Mutating a minibinder against a SnoaL-like protein

The target is a SnoaL-like domain-containing protein from Flavobacteriales, and the sequence used may be just one domain of it. The site spans several strands, their loops and an adjacent helix, with aromatic and aliphatic side chains among charged and polar ones.

Target: MIQSVNGEVNNATLIQSVMSAYCRRLDLQQWEDWRFLMSDDATFEFENVEGQRIAYFNDPTEFIKVCIDHLKDTVTVHHLHNSEILSMDEGSAEVVWAMEDRLYFSKTDSREESYFHGYGHYHISFVKNTEKWLISKLKLKRVRMEQQ

Starting binder, 93 residues: GESRSLRYIRITPLELIEAENGKLRYKFKVRIRDDERKKEVEVEIEIDLKEHGGNWGALYREAKEEAIKKANEKAKELGFPPVDRKDTQFFGF

Co-folded model of the target and the binder:
């Protein structure tokens, strides 16, 4: 039982731990371990600050392939902030996190540091598979995006 | 000798557009900056996408490659030297 250290840890704590692991494994580029947080049918959607879809993936393997290519030679920092549980029952949950991230792109022949810094809200749907909570839907709605 | 480029191309996806005939288009903003020349321009570009049979990962990868290609074509048109893929930056997921 992967998430059942003892059957007494409440679901909100387990879900918080899953999303914390999502951010850490993404930052460490631990792609195989990152995949284990996602259900097989998980979807991922990204909206800009105007609410327009700028990316969508309905296959976790394809999403991860894009991330590997995107983040080659990049240092990322993803931080979760306050969360809001919108709904929760025995086998599913909907939670929103305020978040921010920074991507530091490798210096090339340029001496100028370049980075992306974004703020948004992760809208996450979770499903419970036996004793393990998995991400079944992730939507990132950007509030602000800065590039330098 | 060889000159070194202090140039970035930054590509910001703006919208994935489903046209009335069922074709997909991607609109993105390209910011081309050359610090050596102290020049910066920003343009919007749209590209047409091939059918990928519901494989959204393949669609995004095509969009990214076409965006890089179009950005470099635009850079050349505007008198900027091309940049390697590693100097082309996208926003975070």
């Amino acid at each position: 039982m992967i998430q059942s250290v003892n059957g007494e840890v409440n679901n909100a704590t387990l879900i918080q731990s899953v999303m914390s692991a999502y951010c850490r494994r993404l930052d460490l580029q631990q792609w195989e371990d990152w995949r284990f947080l996602m259900s097989d049918d998980a979807t991922f959607e990204f909206e800009n600050v105007e609410g327009q879809r700028i990316a969508y993936f309905n296959d976790p393997t394809e999403f991860i392939k894009v991330c590997i290519d995107h983040l080659k030679d990049t240092v990322t920092v993803h931080h979760l902030h306050n969360s809001e549980i919108l709904s929760m029952d025995e086998g599913s949950a909907e939670v929103v996190w305020a978040m921010e991230d920074r991507l530091y792109f490798s210096k090339t022949d340029s001496r100028e540091e370049s980075y992306f810094h974004g703020y948004g809200h992760y809208h996450i749907s979770f499903v419970k598979n036996t004793e393990k909570w998995l991400i079944s839907k992730l939507k990132l709605k950007r509030v602000r995006m800065e590039q330098q | 000798g060889e000159s070194r480029s202090l140039r970035y191309i930054r590509i910001t996806p703006l919208e994935l557009i489903e046209a009335e005939n069922g074709k997909l288009r991607y609109k993105f903003k390209v910011r081309i900056r050359d610090d050596e020349r102290k020049k910066e321009v920003e343009v919007e570009i749209e590209i047409d996408l091939k059918e990928h049979g519901g494989n959204w990962g393949a669609l995004y990868r095509e969009a990214k490659e076409e965006a890089i290609k179009k950005a470099n074509e635009k850079a050349k048109e505007l008198g900027f030297p091309p940049v390697d893929r590693k100097d082309t930056q996208f926003f975070g997921f």

Every structure and every effect on binding described here is computed, not measured. Each variant is built on the best design so far, called the template, and compared with it. Mutations are always in the binder.

E15G, in the first strand, is predicted to impair binding. The glutamate lies against target Q52 and hydrogen-bonds to it, whereas the glycine variant cannot be placed reliably. Glycine removes that side chain and may also loosen the strand.

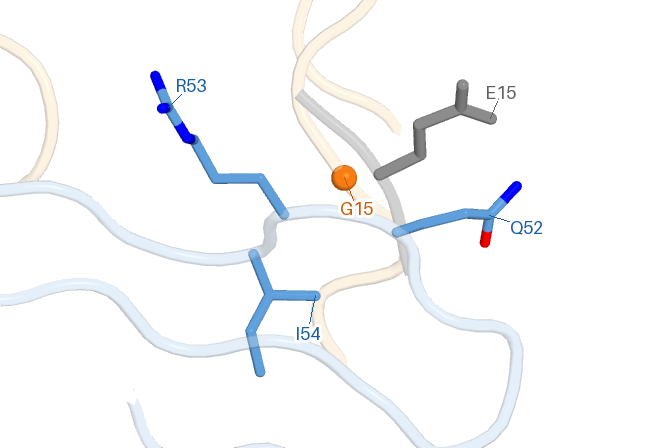
E15G near target Q52, R53 and I54, with the old side chain gray, the new one orange and target residues blue. Only one of the repeated predictions is pictured each time, with dashes for its possible hydrogen bonds; the text counts only contacts that most of the models share.

Q89E, in the fourth strand, leaves predicted affinity about unchanged. The glutamine rests on target F105 and hydrogen-bonds to S114, while the glutamate finds no lasting partner. Those contacts appear to contribute little, and the starting design remains the template.

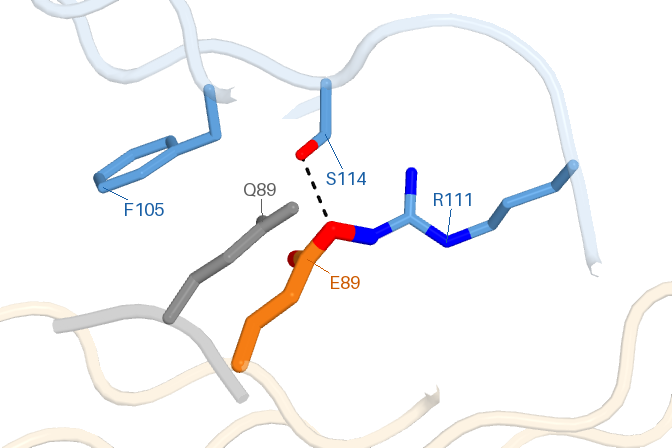
Q89E with target F105, R111 and S114.

F93Q, at the C-terminus, scores below the template. The phenylalanine nestles among target F46, A55, F57, F63, V66, C67 and H70, and its backbone hydrogen-bonds to H78. With glutamine the binding mode is uncertain, probably because a polar amide suits this largely hydrophobic pocket poorly.

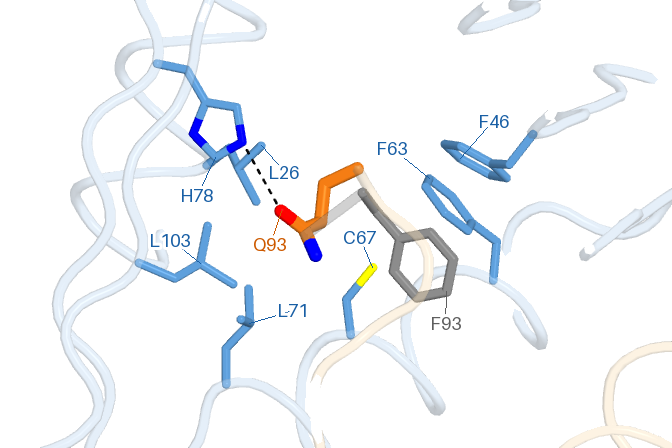
F93Q with target F46, F63, C67, L71 and H78.

L14W, Y60I and Q89M together sharply decrease predicted affinity. In the template, the L14 backbone hydrogen-bonds to target N48, and Y60, on the binder's helix, covers target A55, F57, V66 and H70. The variant has no dependable pose. Losing the broad tyrosine ring is a plausible cause, but the mutations cannot be separated.

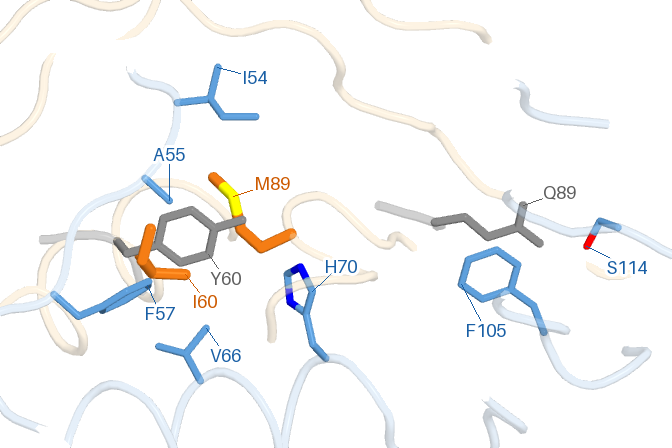
Q89M and Y60I laid onto the template's pose, with target A55, F57, V66, H70 and F105.

For F93D, the predicted effect is strongly negative. The ring's pocket contacts give way to an unresolved binding mode. A short, charged aspartate would fill little of the pocket and be costly to strip of water.

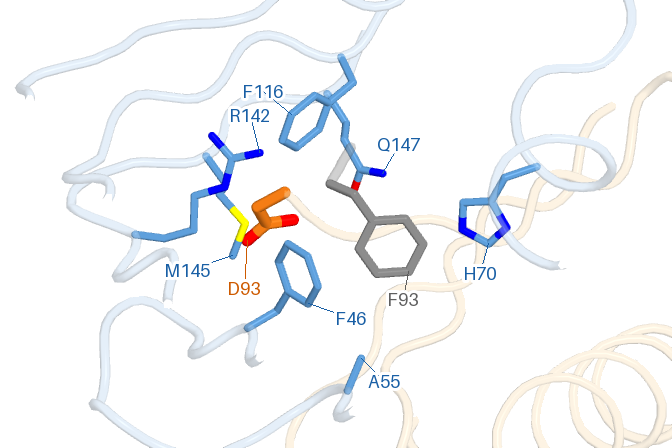
F93D laid onto the template's pose, with target F46, A55, H70 and R142.

W56Y, on the helix, scores far above the template. Like the tryptophan, the tyrosine lies against target Y56 and N58. Elsewhere, binder F91 trades target I54 for Q147, and the backbones of binder G92 and F93 lose hydrogen bonds to target R142 and H78. The smaller ring may sit more comfortably, though the contacts do not explain so large a gain. This variant becomes the template.

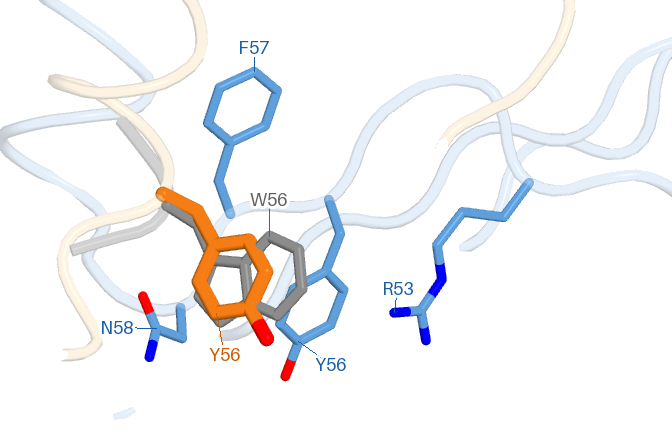
W56Y with target R53, Y56, F57 and N58.

E2Q, F90I and F93R together underperform by a wide margin in silico. Beforehand, E2 has no stable partner, F90 leans on target H70, and F93 sits among target F46, I54, A55, F57, F63 and V66. Afterwards the binder's placement is unclear. A charge at 93 is the likely problem, given the earlier substitutions there, but it is not isolated here.

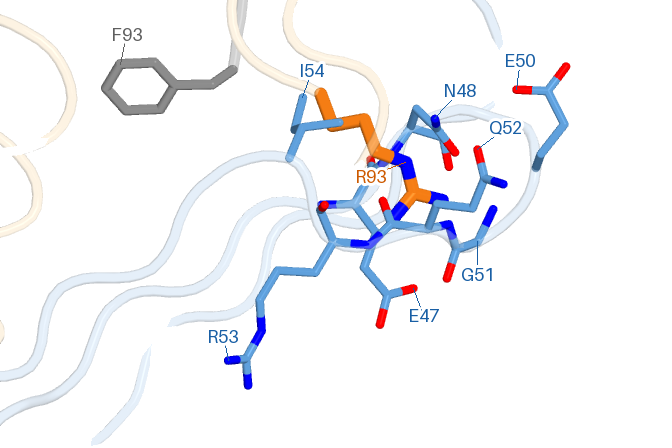
F93R laid onto the template's pose, with target N48, Q52, R53 and I54.

R61A, on the helix, is predicted to impair binding severely. The arginine forms a salt bridge with target E62, which alanine cannot replace. Binder G54 also loses its backbone hydrogen bond to target N58, and binder N55 its contact with E62, although binder Y56 now reaches target F57. The charge pair seems to steady this whole edge of the interface.

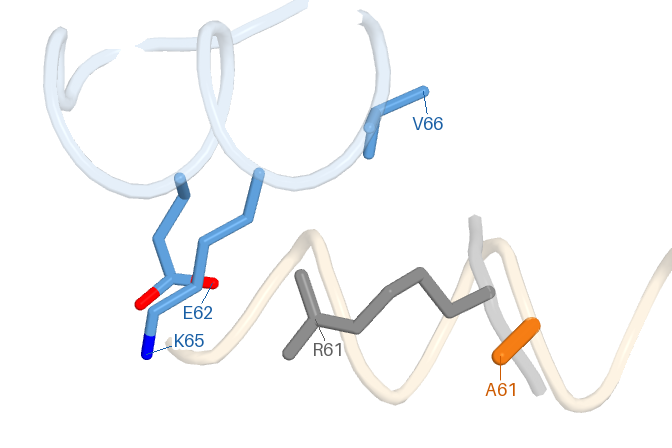
R61A with target E62, K65 and V66.

With L14E, L16R and F91Y, predicted affinity decreases steeply. In the template, the L14 backbone bonds to target N48, L16 pairs backbone to backbone with target R53 and touches I54, and F91 meets target F105, F116 and Q147. No reliable complex emerges for the variant. New charges may disturb the strand pairing, but any of the mutations could be responsible.

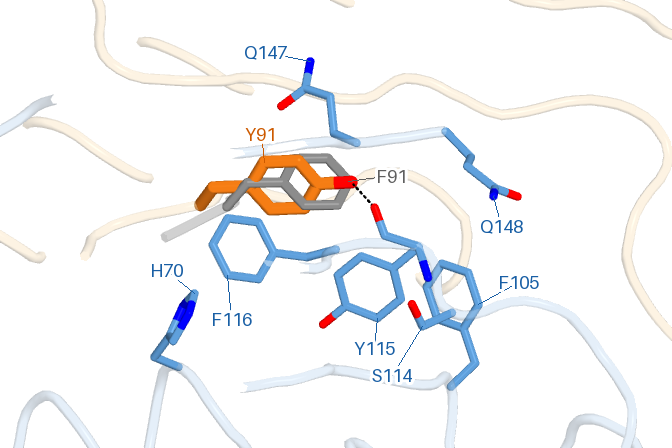
F91Y with target H70, F105, F116 and Q147.

R4S, P13L and F91G together greatly outperform the template in silico. R4 has no stable contact, and the serine only grazes target T108. Leucine at 13 keeps the proline's contact with target I54 and adds A55. Glycine at 91 gives up the ring's packing and just brushes target Y115 and Q147.

The binder shifts as well. Its L16 reaches target Y56, its R31 hydrogen-bonds to the target Q148 backbone, and its N55 bonds to target D59. Meanwhile L14 loses target N48 and F93 loses target V66. Leucine may cover the hydrophobic strand better while glycine lets the tail resettle, but no single mutation can be credited. All three carry forward in the new template.

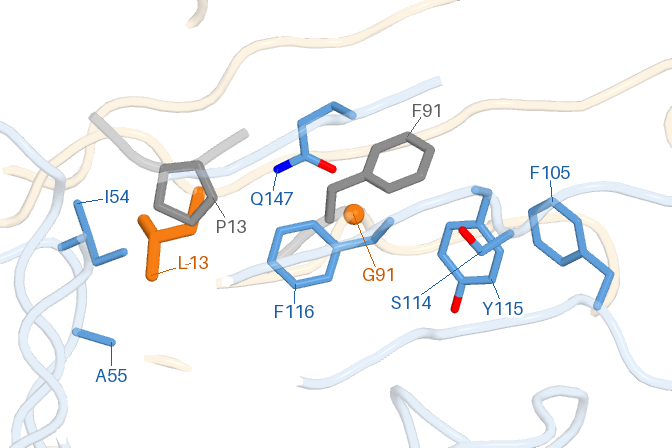
F91G and P13L with target I54, A55, F105, Y115, F116 and Q147.

A58L, on the helix, scores far below the template. The alanine only skims target E62, and the leucine variant has no trustworthy pose. A bulky hydrophobic group may crowd the acid that binder R61 pairs with.

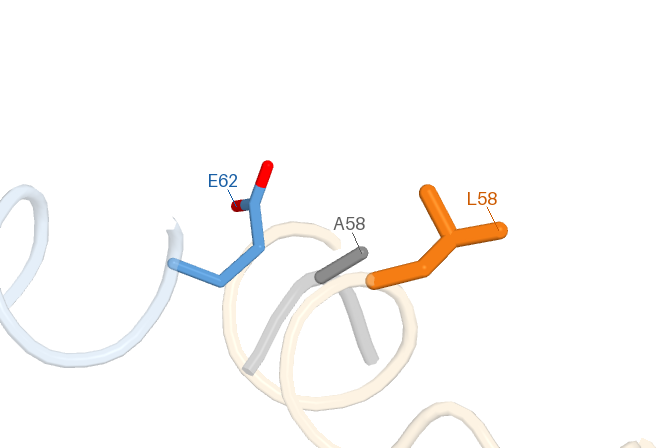
A58L laid onto the template's pose, with target E62.

F93K is predicted to impair binding greatly. In this template the ring contacts target F46, I54 and A55, and the backbone bonds to target R142. With lysine the binding mode is uncertain. As both charges and a neutral amide fare poorly here, the pocket appears to need a hydrophobic occupant.

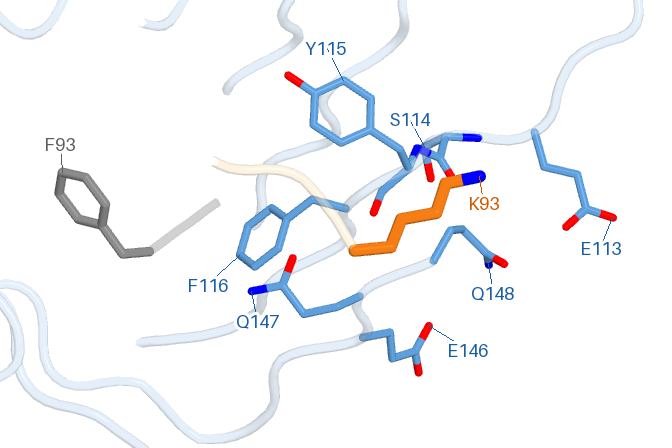
F93K laid onto the template's pose, with target Y115, F116, Q147 and Q148.

The predicted effect of R10W, T12V and K86W is strongly negative. R10 lies on target F105 and hydrogen-bonds to the Q148 backbone, while T12 and K86 lightly touch target Q147 and K72, respectively. None of the replacements holds a contact. The binder moves and finds other partners, but its L13, E15 and L16 lose target A55, Q52 and Y56. Removing R10 may release the first strand, though it is not tested alone.

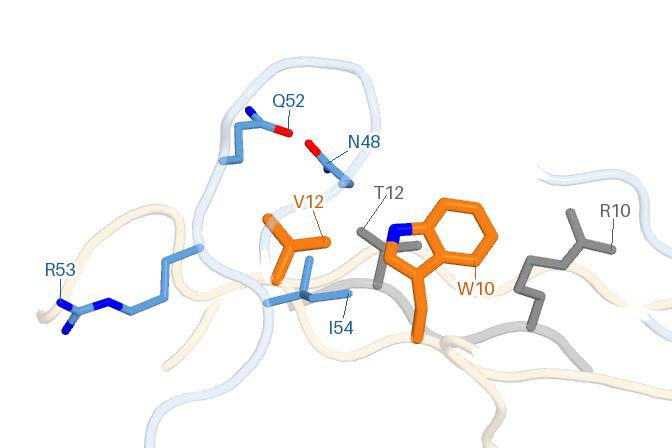
R10W and T12V, with the old binder laid onto the new pose, near target N48, Q52, R53 and I54.

F90N, in the fourth strand, underperforms in silico. The asparagine keeps the phenylalanine's contact with target H70, hydrogen-bonds to the target D69 backbone, and bonds through its own backbone to target Y115. Binder F93 gains H70, while binder N55 loses its bond to target D59. The added hydrogen bonds apparently do not make up for the ring, perhaps because they replace bonds to water.

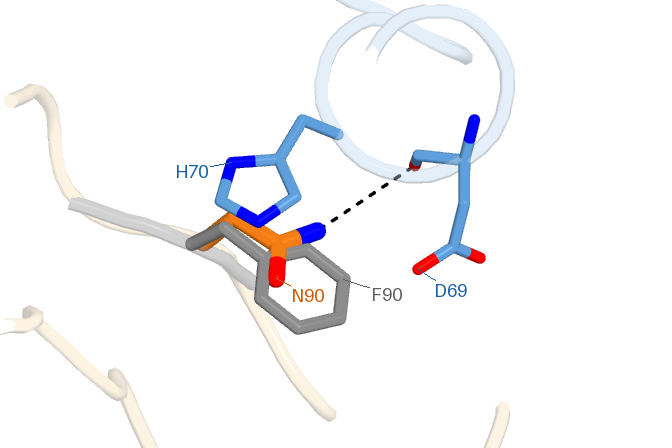
F90N with target D69 and H70.

L13P, R61S and G92L together score far below the template. The restored proline loses target I54 and A55, and the serine loses the arginine's salt bridge to target E62 and its contacts with K65 and V66. Leucine at 92 meets target H70 and L71 in place of the glycine's backbone bond to Q147, and the binder shifts. The result agrees with R61A, but all three may contribute.

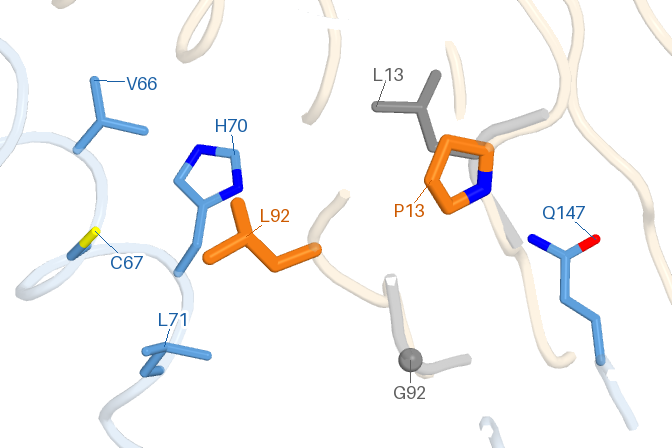
G92L and L13P, with the old binder laid onto the new pose, near target V66, H70, L71 and Q147.

E15M decreases predicted affinity by a large margin. The glutamate now touches target Q52 without a hydrogen bond, and the methionine variant cannot be placed reliably. Together with E15G, this suggests a preference for a polar or acidic side chain, although so modest a contact does not explain the size of the loss.

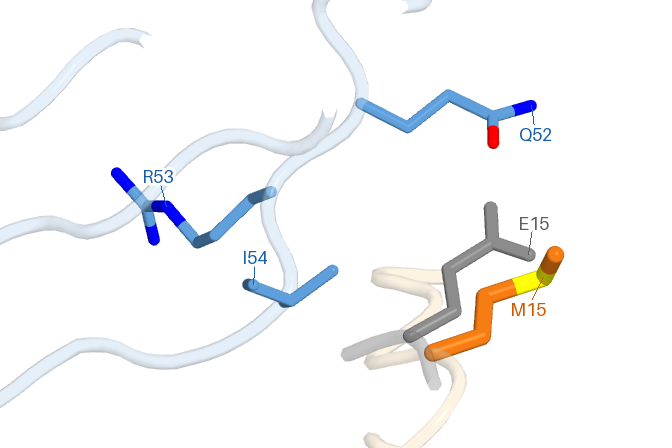
E15M laid onto the template's pose, with target Q52, R53 and I54.

The best design overall carries R4S, P13L, W56Y and F91G. It scores far above the start, and its interface is predicted with confidence.

Final binder: GESSSLRYIRITLLELIEAENGKLRYKFKVRIRDDERKKEVEVEIEIDLKEHGGNYGALYREAKEEAIKKANEKAKELGFPPVDRKDTQFGGF

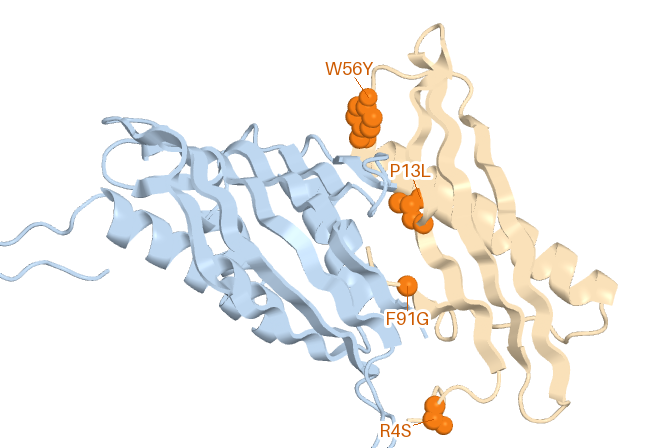
The final complex, with the target pale blue, the binder pale orange and side chains that differ from the start as orange spheres.

Against this target, the predictions favor a hydrophobic core with polar partners around it. They favor phenylalanine at binder position 93, against target F46, I54 and A55, and at 90, against target H70. At 56, tyrosine is preferred to tryptophan beside target Y56 and N58. Binder Y60 covers target F57, V66 and H70, and L13 and L16 line the target strand from R53 to Y56, although these positions, like R10 and G91, are only varied in combination.

Around the core, the predictions favor arginine at 61 opposite target E62, glutamate at 15 beside target Q52, and a small residue at 58. Binder K64 and R85 form salt bridges with target D69 but are untested, and position 89 tolerates glutamate in the starting design. The changes to avoid, by these predictions, are polar or charged residues at 93, loss of the positive charge at 61, bulk at 58, glycine or methionine at 15, and trading the ring at 90 for extra hydrogen bonds.